A tryptophan on the N-terminal helix is the landmark of this site on an Actinomycetes DUF5655 domain-containing protein. The site runs along that helix, past small hydrophobic and acidic side chains, to neighbouring strands and loops.

Target sequence: MTGDRQWGRAVRLVEHLESLDGVKRKGTSAVPAWYVHNRLVARAESAERWIVRCPFDLRETLLREHPETFGVRPRLEAHTKVEAYPQEGDLDAICRAIDAAWEMQQPR

Starting minibinder, 90 residues: MKELKKKALREALKELPKAKSEKELAEKVLKLVDEFGLPQRPHKDKKGKEFSIVALLDPDEGLLYAARMENGKVTKVYAFADESFKEINQ

Predicted starting complex, target first:
């Protein structure tokens, strides 16, 4: 009945995001985005590429430790964001990055 | 008979991108969930609010879409694997 392998990748990220406290889905069905406190946590720009908010120091760590999972294109270098690749990457690492994005967006 | 249900589901899934709004899309998805008894996984958020995530699967092509359900209604649809949904207005 379930296609757990394919369902588990993108849907697992959705399930993780939808379970975070205070997170609201914005954007469209095709390009959903999740916010907390009106600040971006993550956006699914396509099935292959998501954008996750990320402090610069953590981004460098993620790129070094999980180069197959995260990337940063030149246009993103000056922004506290990291690209994530759900189809090929380590989903647990992406979920941890999402947790950090959620924490980043909390009120100080 | 099993093959006929698979074909009917596949054809219904192809109609989803024809929705003219996110609301219409959610209504079409709810009808599919009810008609075909689509698989759901229950969840509870940190405030204790219950919701479920529904998989909209083409049996031969795998997962195409997902939906969030609350209180018997579809509240969100996720179709990021299919560019045809980019034409649906918010």
């Amino acid at each position: 009945m379930t296609g757990d392998r394919q369902w588990g990748r993108a849907v697992r990220l959705v399930e993780h995001l939808e379970s975070l406290d205070g997170v609201k889905r914005k954007g469209t069905s095709a390009v959903p985005a999740w916010y907390v406190h009106n600040r971006l946590v993550a956006r699914a720009e396509s099935a292959e590429r998501w954008i996750v908010r990320c402090p610069f120091d953590l981004r460098e760590t993620l790129l070094r430790e999980h180069p197959e999972t995260f990337g940063v294109r030149p246009r993103l270098e000056a922004h506290t964001k990291v690209e994530a690749y759900p189809q090929e990457g380590d989903l647990d690492a992406i979920c941890r990055a999402i947790d950090a994005a959620w924490e980043m967006q909390q009120p100080r | 008979m099993k093959e006929l249900k698979k074909k009917a589901l596949r054809e219904a899934l192809k109609e989803l991108p024809k929705a003219k709004s996110e609301k219409e899309l959610a209504e079409k998805v709810l009808k599919l969930v009810d008609e075909f008894g689509l698989p759901q996984r229950p969840h509870k958020d940190k405030k204790g609010k219950e919701f479920s995530i529904v998989a909209l699967l083409d049996p031969d092509e795998g997962l195409l879409y997902a939906a969030r359900m609350e209180n018997g209604k579809v509240t969100k649809v996720y179709a990021f694997a299919d560019e045809s949904f980019k034409e649906i207005n918010q």

All structures and mutational effects described here come from computation, and none has been measured.

In the starting design, the binder's sheet faces the target helix, with binder Arg41, His43 and Arg68 engaging target Glu15 and Glu18. Its fourth strand makes backbone hydrogen bonds to target Arg25 and Ser29. Every mutation is in the binder, and each mutant is built from and compared with the working design, the best one so far.

K76D+Y78R alters the fourth strand, where Lys76 rests on target Arg25, and Tyr78 touches target Val14, Arg25, Pro32 and Trp34 while hydrogen bonding to Glu18. The mutant is expected to be a weaker binder. It has no reliable placement, possibly because arginine brings a positive charge to a partly nonpolar patch beside target Arg25.

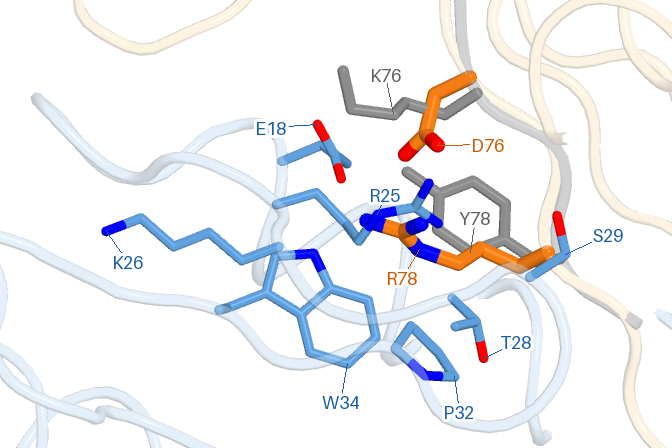
K76D+Y78R on the earlier pose, with old side chains gray, new ones orange and target residues, including Glu18, Arg25 and Trp34, blue. Each close-up shows one of several predicted models, with close polar atoms joined by dashes; the description keeps to bonds found in a majority of the models.

D82S+S84Q replaces Asp82 in the fourth strand and Ser84 in the following loop, neither in steady contact with the target. A much stronger binder is expected, and it becomes the working design. The pose shifts, with Ser82 hydrogen bonding to target Glu48 and Gln84 to target Gln87. Removing a carboxylate near Glu48 may also relieve repulsion, although the two contributions cannot be separated.

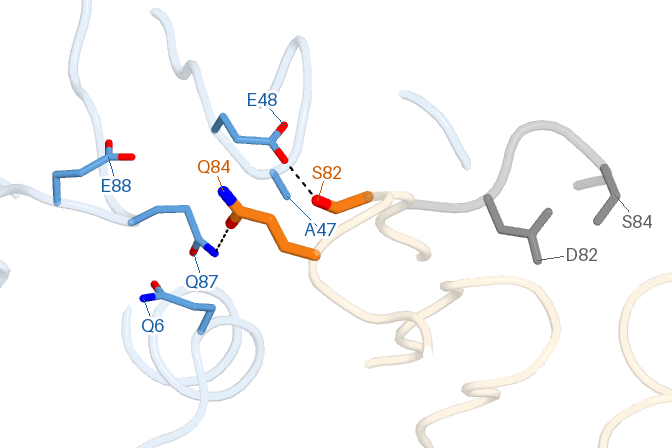
D82S+S84Q near target Glu48 and Gln87, with the old binder laid onto the new pose.

In E22F+A55L, second-helix Glu22 starts from a salt bridge with target Arg25, and second-strand Ala55 from a contact with target Trp7. This pair is expected to make a much weaker binder. No dependable pose emerges, which could reflect the lost carboxylate, crowding at the tryptophan, or both.

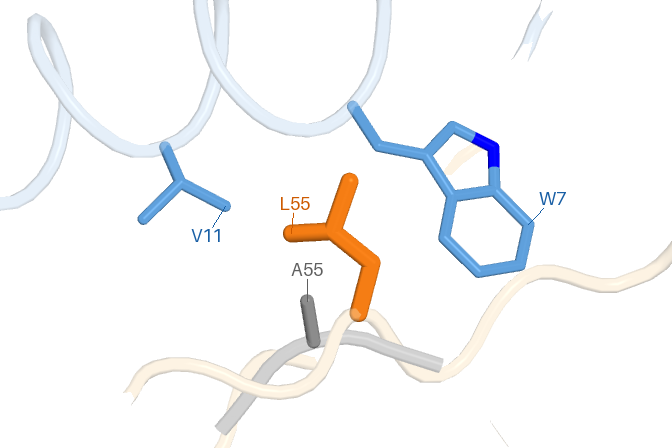
A55L beside target Trp7 and Val11.

L57F+A66L enlarges second-strand Leu57, which lies against target Trp7, and third-strand Ala66, against target Val14. The expectation is a weaker binder. Leu66 reaches target Trp7 and Val11, but Phe57 finds no steady partner, and binder His43 leaves target Glu15 as the pose shifts. The added bulk probably displaces the sheet.

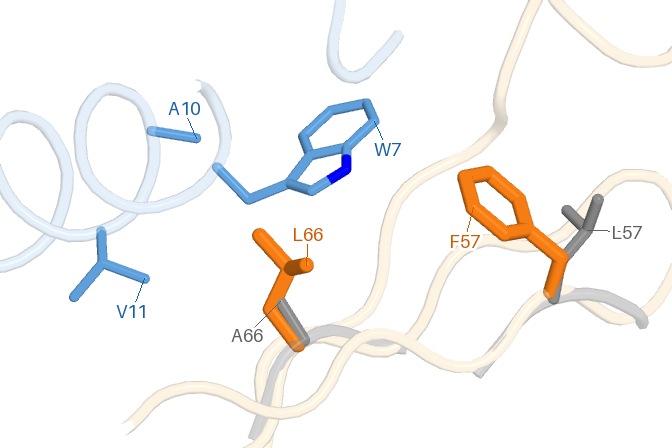
L57F+A66L near target Trp7, Ala10 and Val11, with the old binder laid onto the new pose.

Y78P+F80V exchanges two fourth-strand aromatics: Tyr78 contacts target Val14, Glu18, Arg25, Pro32 and Trp34, and Phe80 contacts target Val14, Pro32, Ala44 and Trp50. The mutant is expected to be a far weaker binder and cannot be placed with confidence. Proline may distort the strand, while valine would fill less of the hydrophobic pocket.

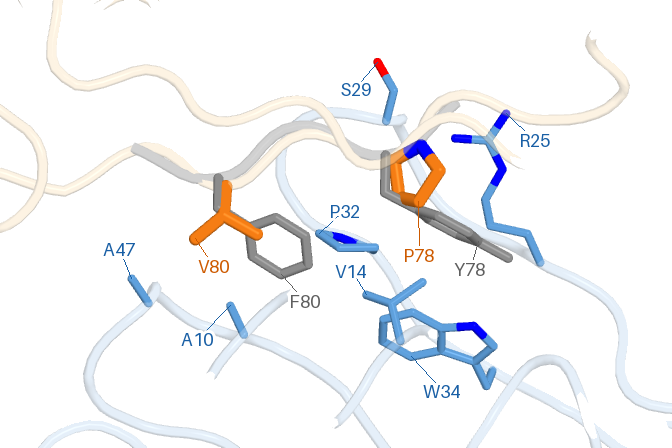
Y78P+F80V on the earlier pose, near target Val14, Pro32 and Trp34.

F80R+Q84R puts arginine in place of both Phe80, in that pocket, and Gln84, which hydrogen bonds to target Gln87. A much weaker binder is expected, with no well-defined pose. Burying a charge at position 80 is a plausible cause, though it is not tested alone.

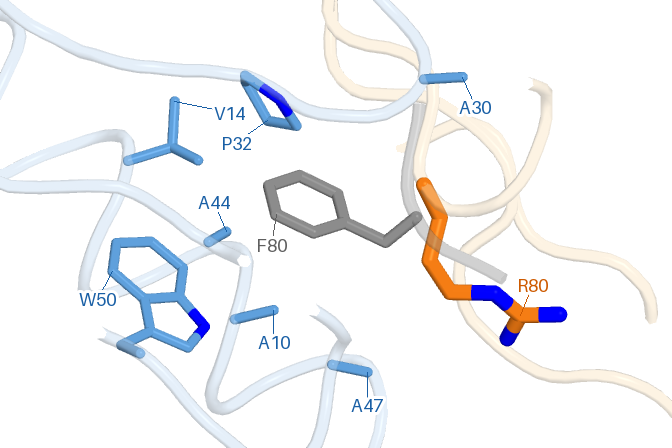
F80R on the earlier pose, among target Val14, Pro32, Ala44 and Trp50.

E22V+I53L changes Glu22, paired with target Arg25, and second-strand Ile53, which leans on target Glu15. The result is expected to be a much weaker binder. Its position on the target is uncertain; either the missing charge or the altered branching against the helix could be responsible.

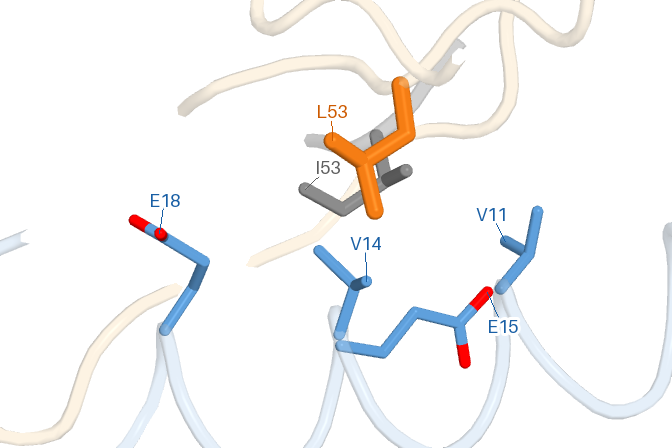
I53L beside target Val11, Val14, Glu15 and Glu18.

First-strand Arg41 forms a salt bridge with target Glu15, and loop residue Phe85 touches target Trp7 and Ala47. With R41M+F85G, the design is expected to be a far weaker binder. No convincing complex forms, perhaps because methionine cannot pair with the glutamate and glycine offers the tryptophan no side chain.

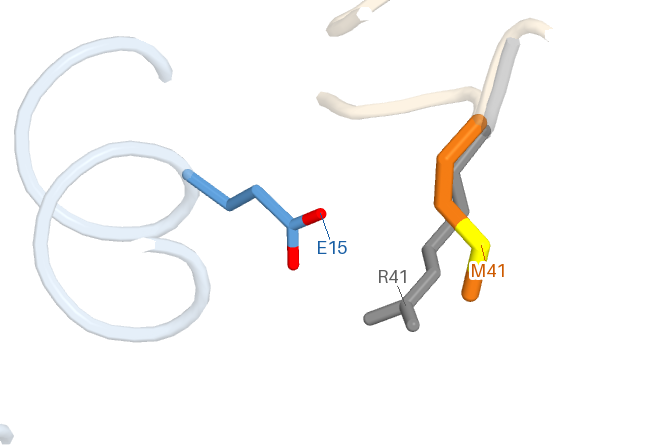
R41M on the earlier pose, facing target Glu15.

L64V+F80I trims third-strand Leu64, which meets target Trp7 and Val11, and Phe80, in the pocket by target Val14 and Trp50. This mutant is expected to be a much weaker binder, and it lacks a reliable pose. Both replacements are hydrophobic, suggesting that reach and shape also matter at one or both positions.

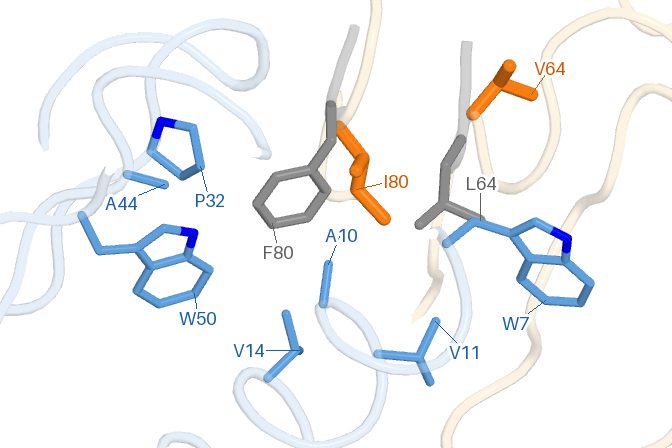
L64V+F80I on the earlier pose, near target Trp7, Val11, Val14 and Trp50.

K46E+A55L changes Ala55, against target Trp7, and loop residue Lys46, which touches target Leu20 and Asp21 and shares a backbone hydrogen bond with Ser19. A far weaker binder is expected, and its placement is unresolved. Glutamate may repel target Asp21, and leucine may again crowd the tryptophan.

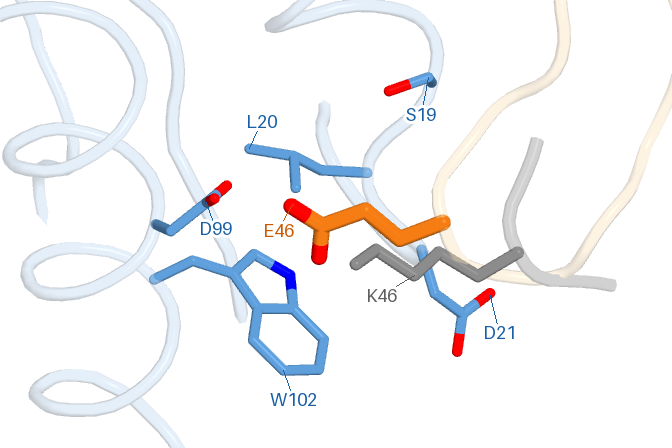
K46E on the earlier pose, near target Ser19, Leu20 and Asp21.

K47S+V77I replaces loop residue Lys47, salt-bridged to target Asp21, and fourth-strand Val77, which only grazes target Arg25 and Ser29. The mutant is expected to be a much stronger binder, and both mutations are kept. Ser47 hardly reaches Asp21, but Ile77 makes a backbone hydrogen bond to Arg25, and binder Glu22 engages target Ser29. Better seating of the strand may outweigh the lost salt bridge.

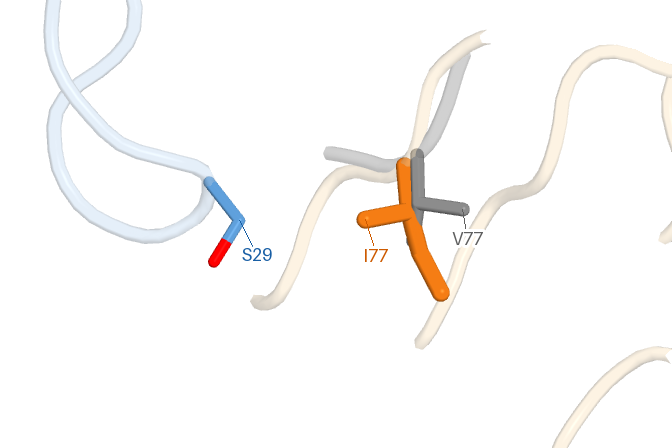
V77I beside target Ser29.

K76N+Y78S shortens Lys76, now bonded to target Glu18 and the Val23 backbone, and Tyr78, which spans target Val14, Glu18, Arg25, Pro32 and Trp34. Expected to be a stronger binder, this becomes the working design. Asn76 hydrogen bonds to Glu18, while Ser78 hydrogen bonds to Arg25 and still touches Pro32 and Trp34. Compact, neutral polar groups apparently suit this patch, where the ring is dispensable in this pairing.

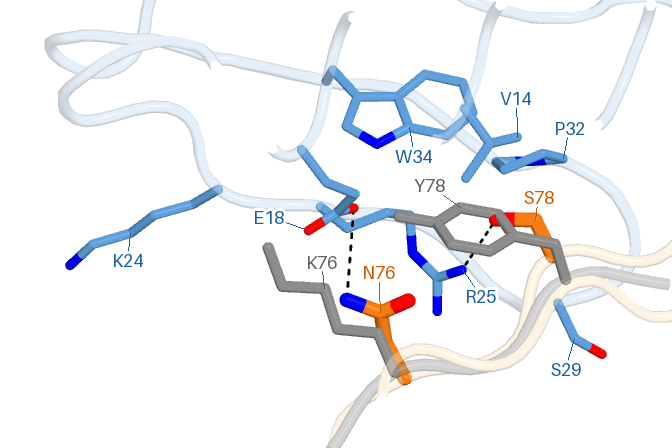
K76N+Y78S near target Glu18, Arg25, Pro32 and Trp34.

D45S+Q84A alters first-strand Asp45, against target Ser19, and Gln84, now touching target Gln6 and Gln87 and hydrogen bonding to Glu88. A stronger binder is expected, so the pair is carried forward. Ala84 keeps only the Gln6 contact, whereas binder Ser45 and Ser47 both hydrogen bond to target Asp21. Removing a negative charge probably lets this segment settle beside the aspartate.

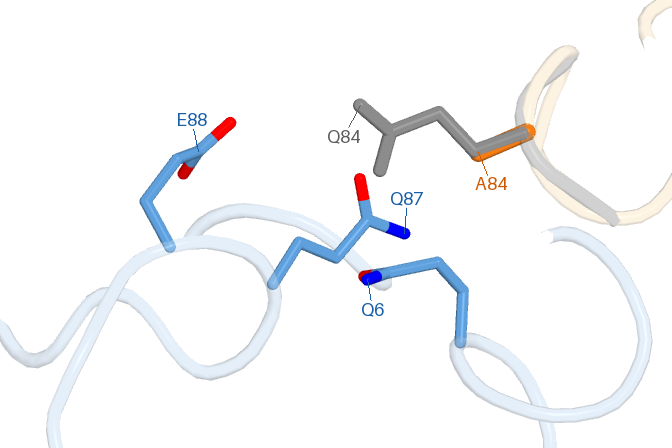
Q84A near target Gln6, Gln87 and Glu88.

H43D+I77V changes first-strand His43, hydrogen bonded to target Glu15, and Ile77, which contacts target Arg25 and Ser29. The mutant is expected to be a weaker binder. Val77 still makes backbone hydrogen bonds, but Asp43 sits close to the like-charged Glu15. Repulsion is a likely cost, and the return to valine may contribute.

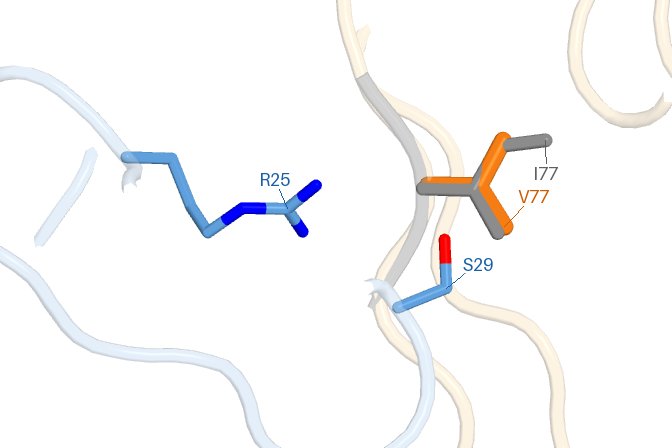
I77V beside target Arg25 and Ser29.

E22D+A84K shortens Glu22, which touches target Thr28 and hydrogen bonds to Ser29, and lengthens Ala84, against target Gln6. Binding is expected to be about as strong as before, and the working design is unchanged. Asp22 reproduces the glutamate's contacts. Lys84 adds a salt bridge to target Glu88, perhaps too exposed to contribute much.

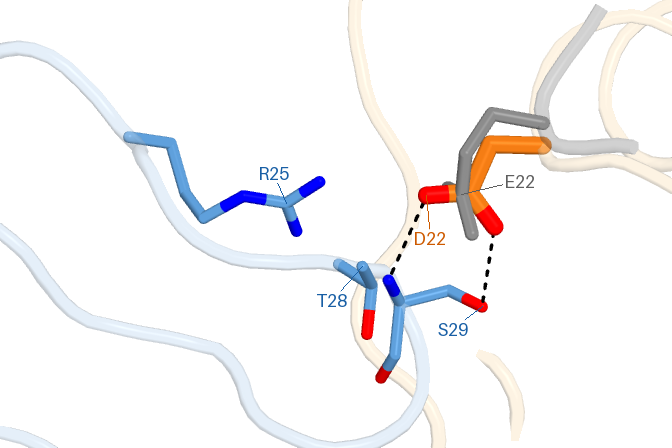
E22D near target Arg25, Thr28 and Ser29.

K46S+L64V replaces Lys46, now only brushing target Ser19 and Asp21, and Leu64, against target Trp7 and Val11. Here a much weaker binder is expected. Although Ser46 hydrogen bonds to Ser19 and Asp21, Val64 loses Val11 and the pose shifts. Both mutants carrying L64V fare poorly, which suggests that leucine's reach matters.

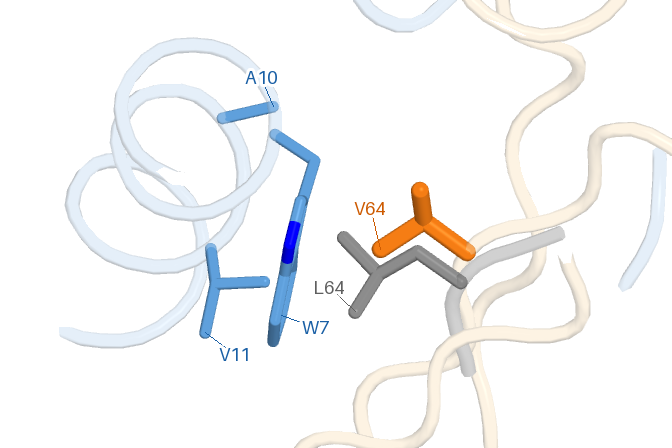
L64V beside target Trp7, Ala10 and Val11.

S47Y+I77N exchanges Ser47, hydrogen bonded to target Asp21, and Ile77, which lies on target Ser29 and makes a backbone bond to Arg25. The mutant is expected to be a far weaker binder, without a trustworthy pose. Tyrosine may be too large for the loop, and asparagine favors strand geometry less than isoleucine does.

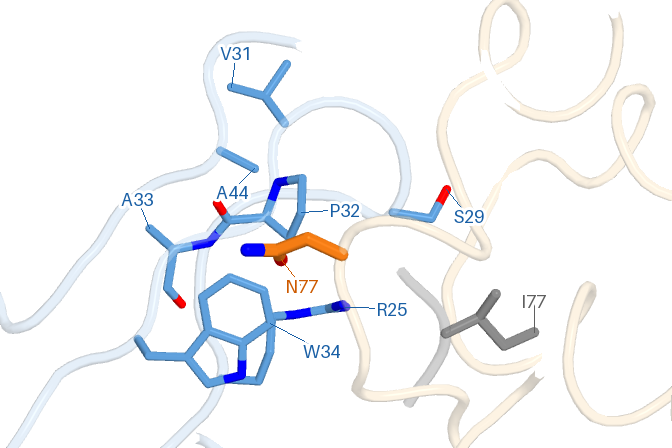
I77N on the earlier pose, near target Arg25, Ser29 and Pro32.

K49R+S78R changes second-strand Lys49, which has no steady target partner, and Ser78, beside target Arg25, Pro32 and Trp34. The expectation is a much weaker binder. It adopts a different pose, with Arg78 salt-bridged to target Glu18 and Arg49 still unengaged. The long cation probably cannot fit where the serine sits.

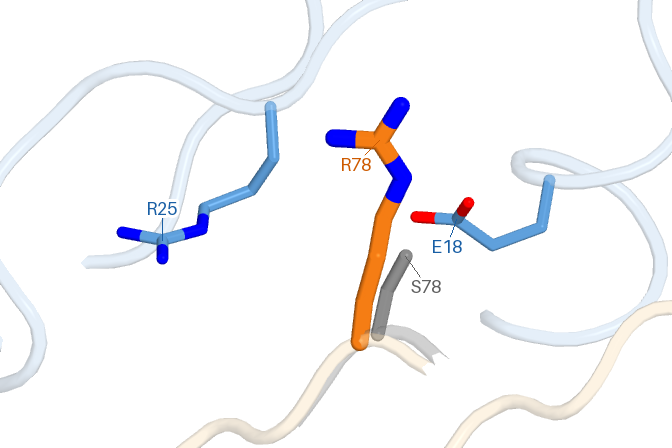
S78R near target Glu18 and Arg25, with the old binder laid onto the new pose.

L57F+S78D alters Leu57, on target Trp7, and Ser78, hydrogen bonded to target Arg25. This combination is expected to be a far weaker binder and yields no clear pose. Despite the nearby arginine, aspartate may be costly to bury against target Pro32 and Trp34, and phenylalanine may again fit poorly.

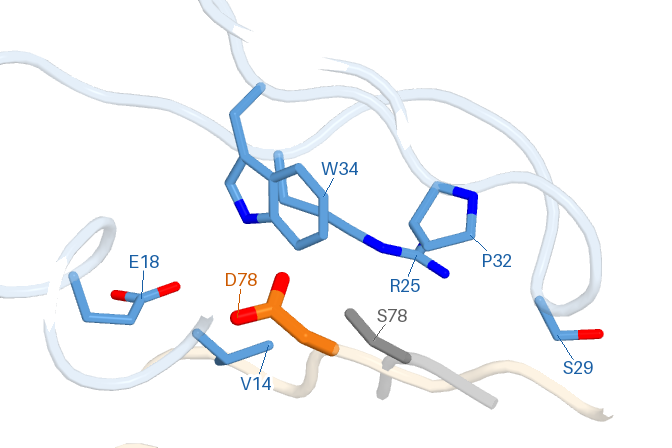
S78D near target Glu18, Arg25, Pro32 and Trp34.

The best design overall carries D45S+K47S+K76N+V77I+Y78S+D82S+S84A. It is expected to be a much stronger binder than the starting design, and its interface is predicted with confidence.

Final sequence: MKELKKKALREALKELPKAKSEKELAEKVLKLVDEFGLPQRPHKSKSGKEFSIVALLDPDEGLLYAARMENGKVTNISAFASEAFKEINQ

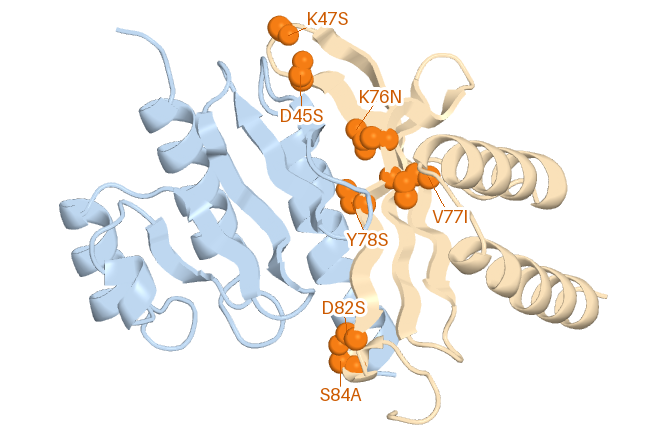
The final complex, with the target pale blue, the binder pale orange and side chains that differ from the start as orange spheres.

Against this target, the predictions favor a closely fitted hydrophobic center. Binder Ala55, Leu57, Leu64 and Phe85 surround target Trp7, Ala66 meets target Val14, and Phe80 sits among target Ala10, Val14, Ala47 and Trp50. Mutants that enlarge, shrink or charge these side chains are all expected to be weaker binders, although paired mutations leave individual effects uncertain.

Around this center, the predictions favor complementary polar groups. Binder Arg41 and His43 face target Glu15, Arg68 and Asn76 face target Glu18, and serines at 45, 47 and 82 hydrogen bond to target Asp21 or Glu48. The fourth strand does best with isoleucine at 77, a small neutral residue at 78 and its backbone bonds to target Arg25 and Ser29 intact. Either acidic residue appears to serve at binder position 22, and position 84 seems fairly tolerant. The changes to avoid, on these predictions, are charge or proline at 78, carboxylates facing the target's acidic residues, and altered bulk against its helix.